A minibinder for a Brassica zinc-binding domain protein

The binder covers a largely helical face of a reverse transcriptase zinc-binding domain-containing protein from Brassica, where aromatic and aliphatic side chains lie among lysines and arginines. All structures and binding effects described here are computed, and none has been measured.

Target sequence: MDIPTCLLCNLTGESRDHLYFDCSYSFDLWTLVASRCRIRLQRTWGITIAQMEMLSIQKPYRLLTLLSWQATMYWLWKERNDRHRSNTFRSVDSIFSQLDRQIRNKIQSFWRSNPTLASKMMQSWTDTTGTSPSS

Starting binder, 94 residues: DDDLEEKFLNATFDLNPAIRNLPEYGDDDDDVEDKKEEAEKALDSLLKLVSKRFDKEKYEKYKKKAKKILEDENPHESLVGLIASFFDEMFDVQ

Structure prediction before any mutation:
């Protein structure tokens, strides 16, 4: 039985590394998320997992990065399944908008218990619009 | 079925704050037991979802991984491993 073509990019066979990281659709989403978290983008499952395990940044930014990684994997899985099941298609920008709302909502849920944490996470997430280096 | 995966994502979002509060290796924290109990509640909620998704054999594997998070010197690393394992099995494309 042939390996099914990736539903996100329609170009290559599907694998875990391709679906989550190497596919052009997934890479574009990760580019947006990585700029918000100020992390280096990786191209394989194993290297990404090692990166998440060994985050050596301050606690608010470590938590933000971990939540964003989880949300990214979820939204990529959901878009793939929605294309398979429902023949619906969303752009990278559309699912990033959903991911952005989800992250903001989660950060706001920390205000009652730890407002300093919530403030640092929200500032980091929202102040990233100019992360591209100017030379 | 998507509802279950969304509930899993939400449960892992709840687990992250609980793990954030666990003492890291070498920390001297007065509320260790209370923070462990909060983390146990979050892990129990996650395991309940795992039991609905997977058979008893895989549930026991995830239960073992969850217990290691509470006993590990680096709970963050063990948490990442648990989450990665779950997504790997949800996205079984191999």
């Amino acid at each position: 039985m042939d390996i099914p073509t990736c539903l996100l990019c329609n170009l290559t066979g599907e694998s875990r590394d391709h679906l989550y990281f190497d596919c052009s659709y997934s890479f574009d989403l990760w580019t947006l998320v990585a700029s918000r978290c100020r992390i280096r983008l990786q191209r394989t499952w194993g290297i990404t997992i090692a990166q998440m395990e060994m985050l050596s940044i301050q606690k608010p930014y470590r938590l933000l990065t971990l939540l964003s990684w989880q949300a990214t994997m979820y939204w990529l899985w959901k878009e793939r399944n929605d294309r398979h099941r429902s023949n619906t298609f969303r752009s990278v920008d559309s699912i990033f908008s959903q991911l952005d709302r989800q992250i903001r909502n989660k950060i706001q849920s920390f205000w009652r218990s730890n407002p300093t944490l919530a403030s640092k996470m929200m500032q980091s997430w929202t102040d990233t619009t100019g992360t591209s280096p100017s030379s | 079925d998507d509802d279950l995966e969304e509930k899993f994502l939400n449960a892992t979002f709840d687990l992250n704050p609980a793990i954030r509060n666990l003492p890291e290796y070498g920390d001297d924290d007065d509320d260790v037991e209370d923070k462990k109990e909060e983390a146990e509640k979050a892990l129990d909620s996650l395991l309940k979802l795992v039991s609905k998704r997977f058979d008893k054999e895989k549930y026991e594997k995830y239960k073992k991984k969850a217990k290691k998070i509470l006993e590990d010197e680096n709970p963050h690393e063990s948490l990442v491993g648990l989450i990665a394992s779950f997504f790997d099995e949800m996205f079984d494309v191999q």

The binder meets this face mainly through its first and fourth helices. Each variant carries one or two swaps and is compared with the reference, the best design so far, which at first is the starting binder.

Binder Val93, in the C-terminal loop, makes no lasting contact with the target. Is V93F predicted to bind better, worse or the same? Better, and it becomes the reference. The new ring only grazes target Arg80, but the binder shifts: its Phe13 reaches target Ala71, and its Pro17 and Arg20 reach Leu63. The gain may owe more to this repositioning than to the ring's own contact.

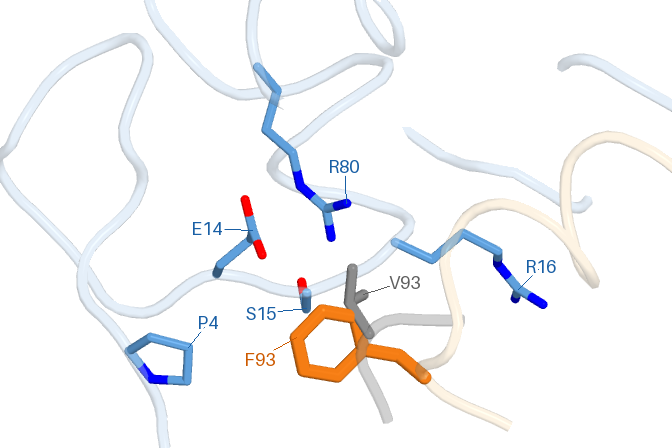
V93F near target Arg16 and Arg80, with the old side chain gray, the new one orange and target residues blue. Each close-up shows one of several predicted models, with close polar atoms joined by dashes; only those that persist from model to model count as bonds in the text.

Binder Val80, in the fourth helix, rests against target Met52, Glu53 and Trp69. Does the V80W variant hold on as well in the model? No, far less well, and no reliable binding arrangement emerges. Tryptophan is probably too bulky for a space that valine already fills.

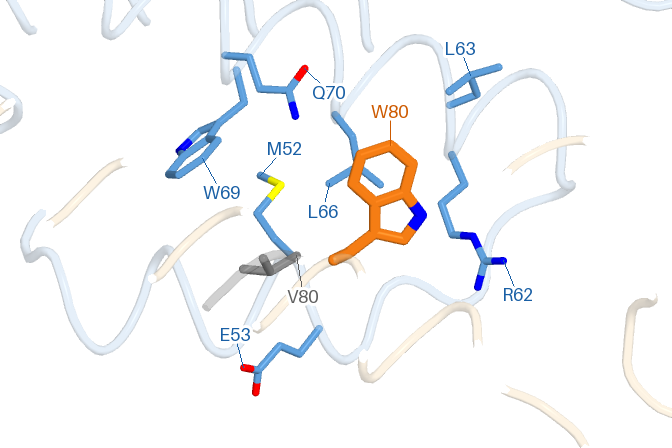
V80W with target Met52, Glu53 and Trp69.

Binder Phe13, in the first helix, contacts target Leu67, Ala71, Ile103 and Lys106, while binder Asp88, in the fourth, touches Trp45 and forms a salt bridge with Arg16. If we make F13L+D88L, do we lose predicted affinity? Yes, it falls steeply, and the binder cannot be placed with confidence. The pair removes both an aromatic ring and a paired charge, and either loss could be responsible.

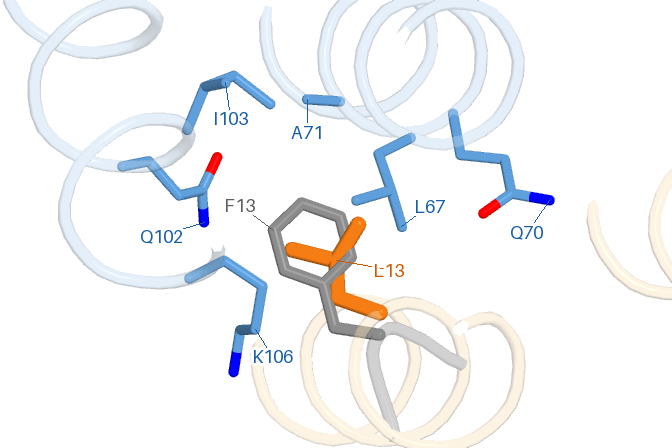
F13L with target Leu67, Ala71, Ile103 and Lys106.

Binder Phe87, in the fourth helix, lies against target Met73 and Tyr74 and hydrogen-bonds through its backbone to Tyr20; binder Phe93 just brushes Arg80. Is F87H+F93M a predicted upgrade? No, a large downgrade, with no trustworthy pose. Polar histidine may suit this greasy patch poorly, though its effect cannot be separated from that of the methionine.

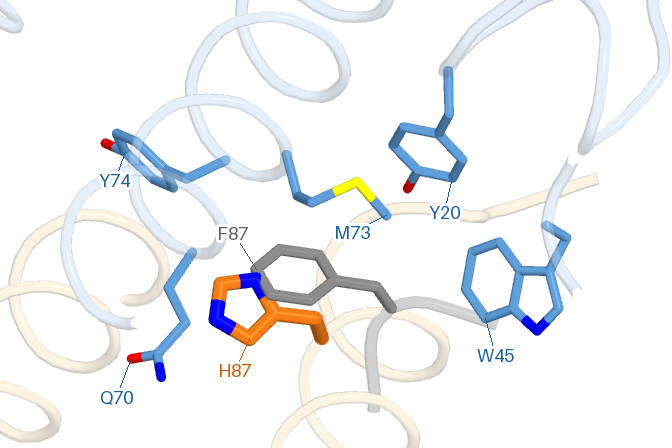
F87H, laid onto the earlier design's pose, with target Tyr20, Met73 and Tyr74.

Binder Val80 sits against target Met52, Glu53 and Trp69, and binder Met90, late in the fourth helix, meets Trp77 through packing and a backbone hydrogen bond. Does V80T+M90K gain or lose computed affinity? It loses a great deal. Thr80 keeps Met52 and Trp69 but not Glu53. Lys90 still touches Trp77 without the hydrogen bond, and binder Phe91 loses its backbone bond to target Arg80. Both swaps bring polar groups to hydrophobic contacts, so both could contribute.

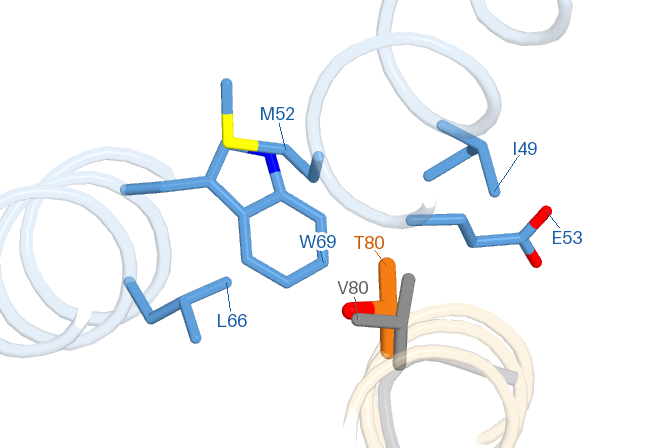
V80T with target Met52, Glu53 and Trp69.

Binder Phe91, in the C-terminal loop, spreads across target Glu14, Ser15, Arg16, Leu19, Tyr20 and Arg80, with a backbone hydrogen bond to the last. Does F91V reduce predicted affinity? Yes, it does. Valine retains only Leu19 and Tyr20, and a new contact between binder Asn16 and target Leu63 does not compensate. The shorter side chain probably cannot span this site.

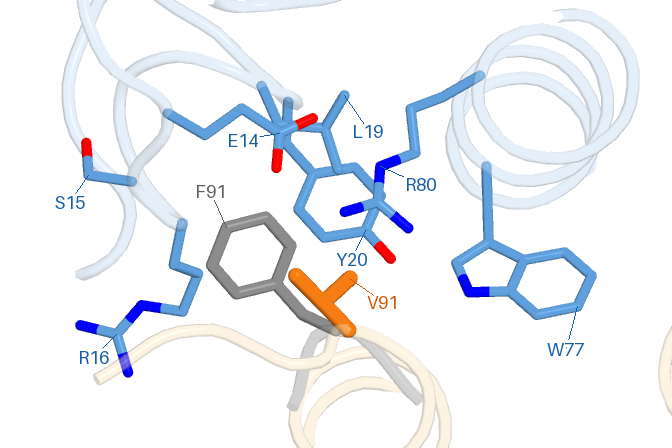
F91V with target Arg16, Leu19, Tyr20 and Arg80.

Binder Phe87 contacts target Tyr20, Met73 and Tyr74. Does F87I come out better, worse or tied in the prediction? Far worse. The pose shifts, and isoleucine touches only Gln70. Binder Arg20 leaves target Leu63, and binder His76 leaves Met52 and Glu53. Hydrophobicity alone seems insufficient here, since a side chain branching close to the backbone cannot mimic a flat ring.

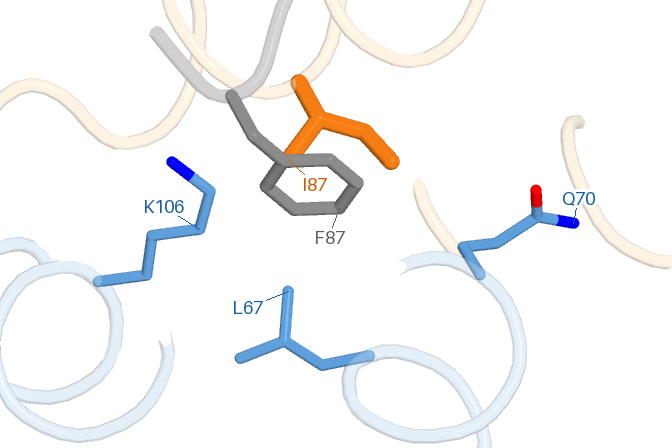
F87I, with the old binder laid onto the new pose, beside target Leu67, Gln70 and Lys106.

Binder Phe13 nestles among target Leu67, Ala71, Ile103 and Lys106, its backbone hydrogen-bonded to the lysine. Is the F13Q variant expected to hold on as well? No, much less well, and the model finds no dependable placement. A polar amide is probably a poor substitute for a ring in this mostly nonpolar pocket. The result also makes it plausible that losing Phe13 hurt the F13L+D88L variant.

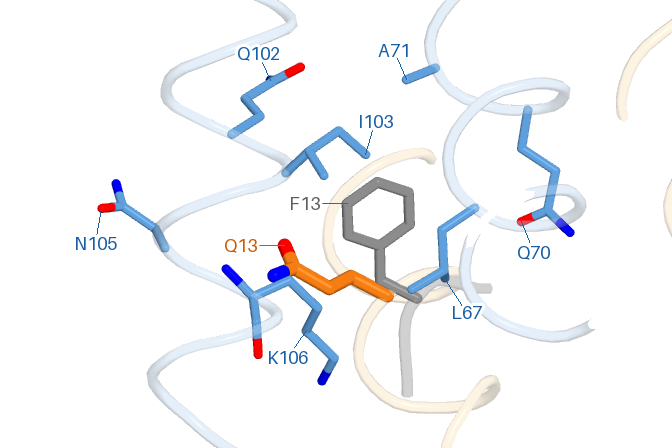
F13Q, laid onto the earlier design's pose, with target Leu67, Ala71, Ile103 and Lys106.

Binder Glu24, in the loop after the first helix, forms a salt bridge with target Lys59. If we make E24M, do we lose modelled affinity? Yes, heavily, and the binding arrangement becomes uncertain. Methionine cannot pair with lysine's charge, which may explain part of the drop, though one lost contact hardly accounts for its size.

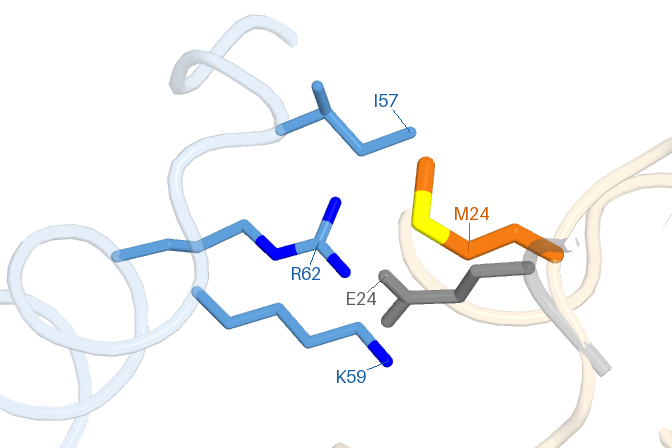
E24M, laid onto the earlier design's pose, with target Lys59 and Arg62.

Binder Phe87 has its ring against target Met73 and Tyr74. Is F87Y, which adds a hydroxyl, an upgrade for predicted binding? No, a large downgrade. The binder adopts a different pose, in which the tyrosine hydrogen-bonds to the backbone of target Leu67 and contacts Leu67, Gln70, Ala71 and Tyr74. The original site may lack room or a partner for the hydroxyl.

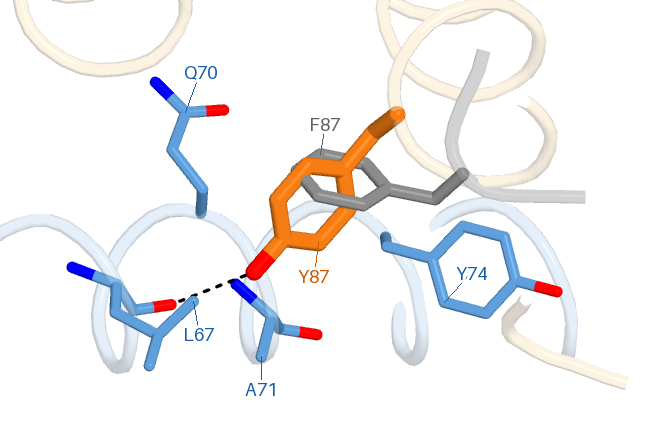
F87Y, with the old binder laid onto the new pose, beside target Leu67, Gln70, Ala71 and Tyr74.

Binder Met90 leans on target Trp77 and bonds to it through the backbone. Does M90G gain or lose predicted affinity? It loses a lot. Glycine makes no stable contact, and neighboring Phe91 comes away from target Glu14, Ser15 and Arg16. Binder Asn16 picks up target Leu63 and Leu66, while binder Arg20 approaches the like-charged Arg62. Glycine probably both removes packing and loosens the helix end that positions Phe91.

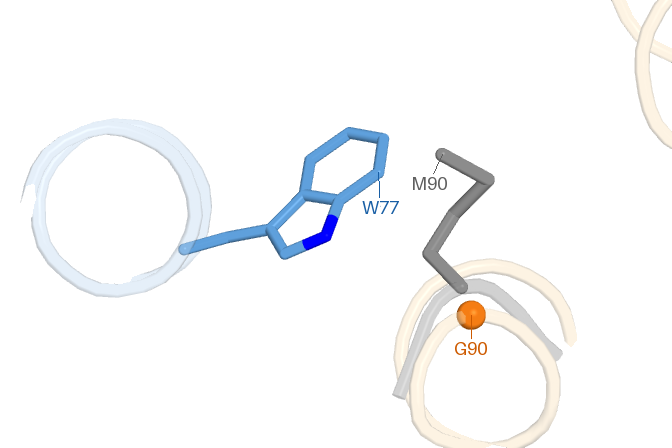
M90G with target Trp77.

Binder Asn16, in the first helix, touches target Leu67 and hydrogen-bonds to Gln70, while binder Glu24 pairs with Lys59. Does N16R+E24P reduce computed affinity? Yes, it reduces it. The arginine keeps the Gln70 bond and extends to Leu63 and Leu66, but proline only skims Lys59. Binder Pro17 loses target Leu63, and binder His76 loses Met52 and Glu53. The missing salt bridge is a plausible cause, consistent with E24M, though neither swap is tested alone.

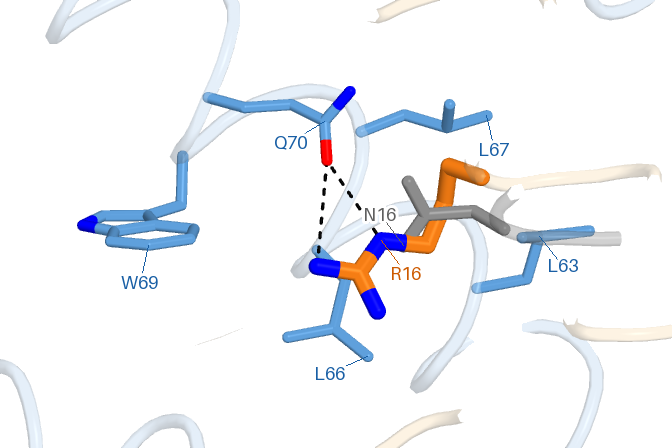
N16R with target Leu63, Leu66, Leu67 and Gln70.

Binder Asp1 has no persistent target contact, and binder Arg20, in the first helix, lies against target Lys59, Leu63 and Leu117. Is D1N+R20S predicted to be better, worse or a tie? Far better, and it becomes the reference, keeping Phe93. Asn1 lightly touches target Arg85, and Ser20 only grazes Lys59 and Leu63. Binder Asp2 gains Trp77 and a salt bridge with Lys78, albeit near the like-charged Asp82, while binder His76 loses Met52, Glu53 and Leu66. Removing a positive charge beside Lys59 may relieve repulsion, but the gain cannot be assigned to either swap.

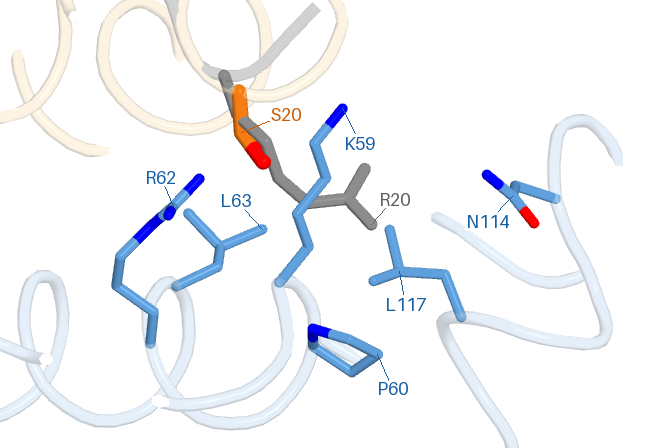
R20S with target Lys59, Arg62, Leu63 and Leu117.

In this reference, binder Phe87 contacts target Gln70, Met73 and Tyr74. Does the F87L variant hold on as well in the model? No, less well. Leucine keeps Met73 and reaches Trp45 but gives up Gln70 and Tyr74. Binder Asp2 loses Trp77 and Lys78, while binder Leu4 and Glu5 find Trp77 and Asn81 respectively. The site appears to prefer phenylalanine's flat, nonpolar shape.

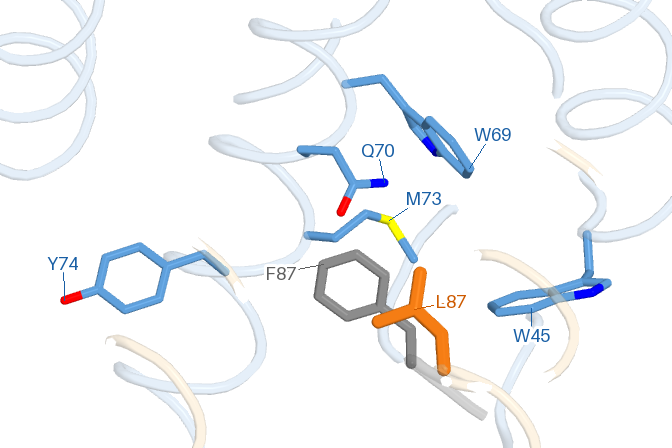
F87L with target Trp45, Gln70, Met73 and Tyr74.

Binder Phe91 now rests only on target Trp77. If we make F91Y, do we lose predicted affinity? Yes, it falls. Tyrosine reaches Glu14, Ser15, Arg16, Leu19 and Arg80, with hydrogen bonds to Glu14, Arg16 and Arg80, and binder Phe87 and Met90 regain backbone bonds. However, binder Asp92 loses its bonds to target Trp77 and Asn81, and binder Phe93 leaves Leu19. The two rings may compete for one patch, so added contacts need not help.

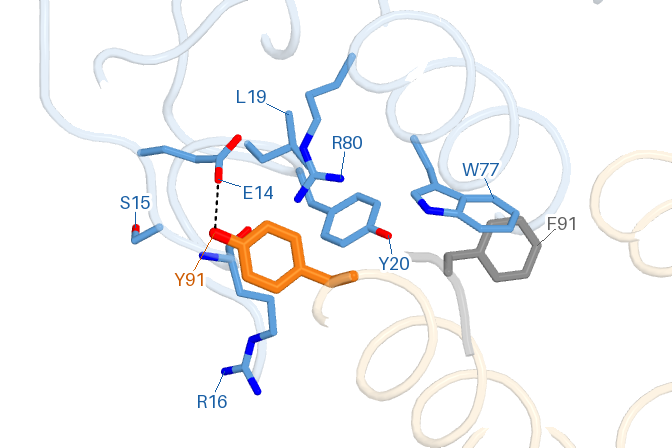
F91Y, with the old binder laid onto the new pose, beside target Glu14, Arg16, Leu19, Trp77 and Arg80.

Binder Phe93 now lies among target Leu19, Tyr20, Trp77 and Arg80. Is F93Y a predicted upgrade? No, a sideways move, and the reference keeps phenylalanine. Tyrosine contacts Arg80 and His84. Binder Asp92 loses its bond to target Asn81 and binder Gln94 loses contacts with His84 and Arg85, while binder Asp2 gains a bond to Asn81. The tail seems able to accommodate either ring by rearranging.

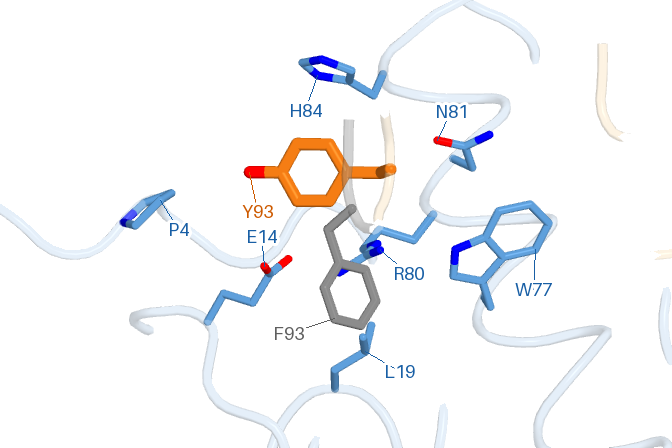
F93Y with target Leu19, Trp77, Arg80 and His84.

Binder Asn1 just reaches target Arg85, and binder Glu5, in the first helix, lies against Tyr74 and Trp77. Does N1E+E5Y gain or lose expected affinity? It loses a great deal. Both new residues keep the same partners. Binder Glu24 trades target Lys59 for Arg62, binder Phe91 gains Glu14 and Arg16, and binder Asp2 and Ala84 lose Trp77 and Trp69 respectively. These contacts do not clearly explain so large a drop or identify the swap responsible.

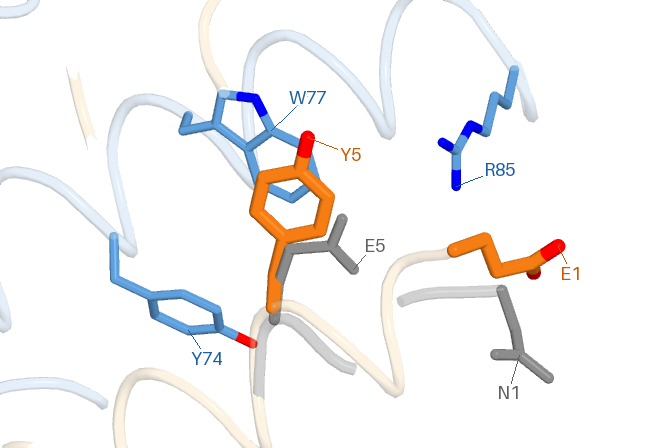
N1E+E5Y with target Tyr74, Trp77 and Arg85.

The best design overall carries D1N+R20S+V93F. It is predicted to bind far better than the starting binder, with a confidently modelled interface.

Final sequence: NDDLEEKFLNATFDLNPAISNLPEYGDDDDDVEDKKEEAEKALDSLLKLVSKRFDKEKYEKYKKKAKKILEDENPHESLVGLIASFFDEMFDFQ

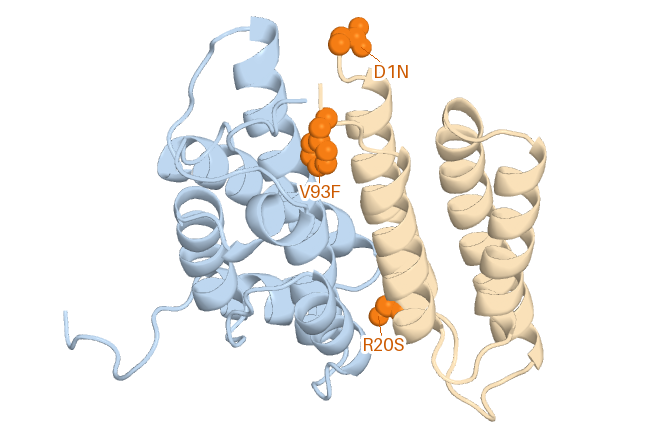
The final complex, with the target pale blue, the binder pale orange and side chains that differ from the start as orange spheres.

The predictions favor a hydrophobic center built on binder Phe13, against target Leu67, Ala71 and Ile103, and binder Phe87, against Met73 and Tyr74. Both are best left as phenylalanine. Binder position 80 suits a small nonpolar side chain beside target Met52 and Trp69. Toward the binder's tail, the models favor Met90, Phe91 and either phenylalanine or tyrosine at 93, near target Trp77 and Arg80.

Around the rim, they favor binder Glu24 opposite target Lys59, and the best design also pairs its Asp2, Asp14 and Asp88 with the target's lysines and arginines. Asn1 and Ser20 are supported only as a pair. The predictions argue against tryptophan at binder position 80, glycine at 90, polar replacements for the central rings and loss of the charge at 24, and they warn that extra contacts at one residue can come with losses elsewhere.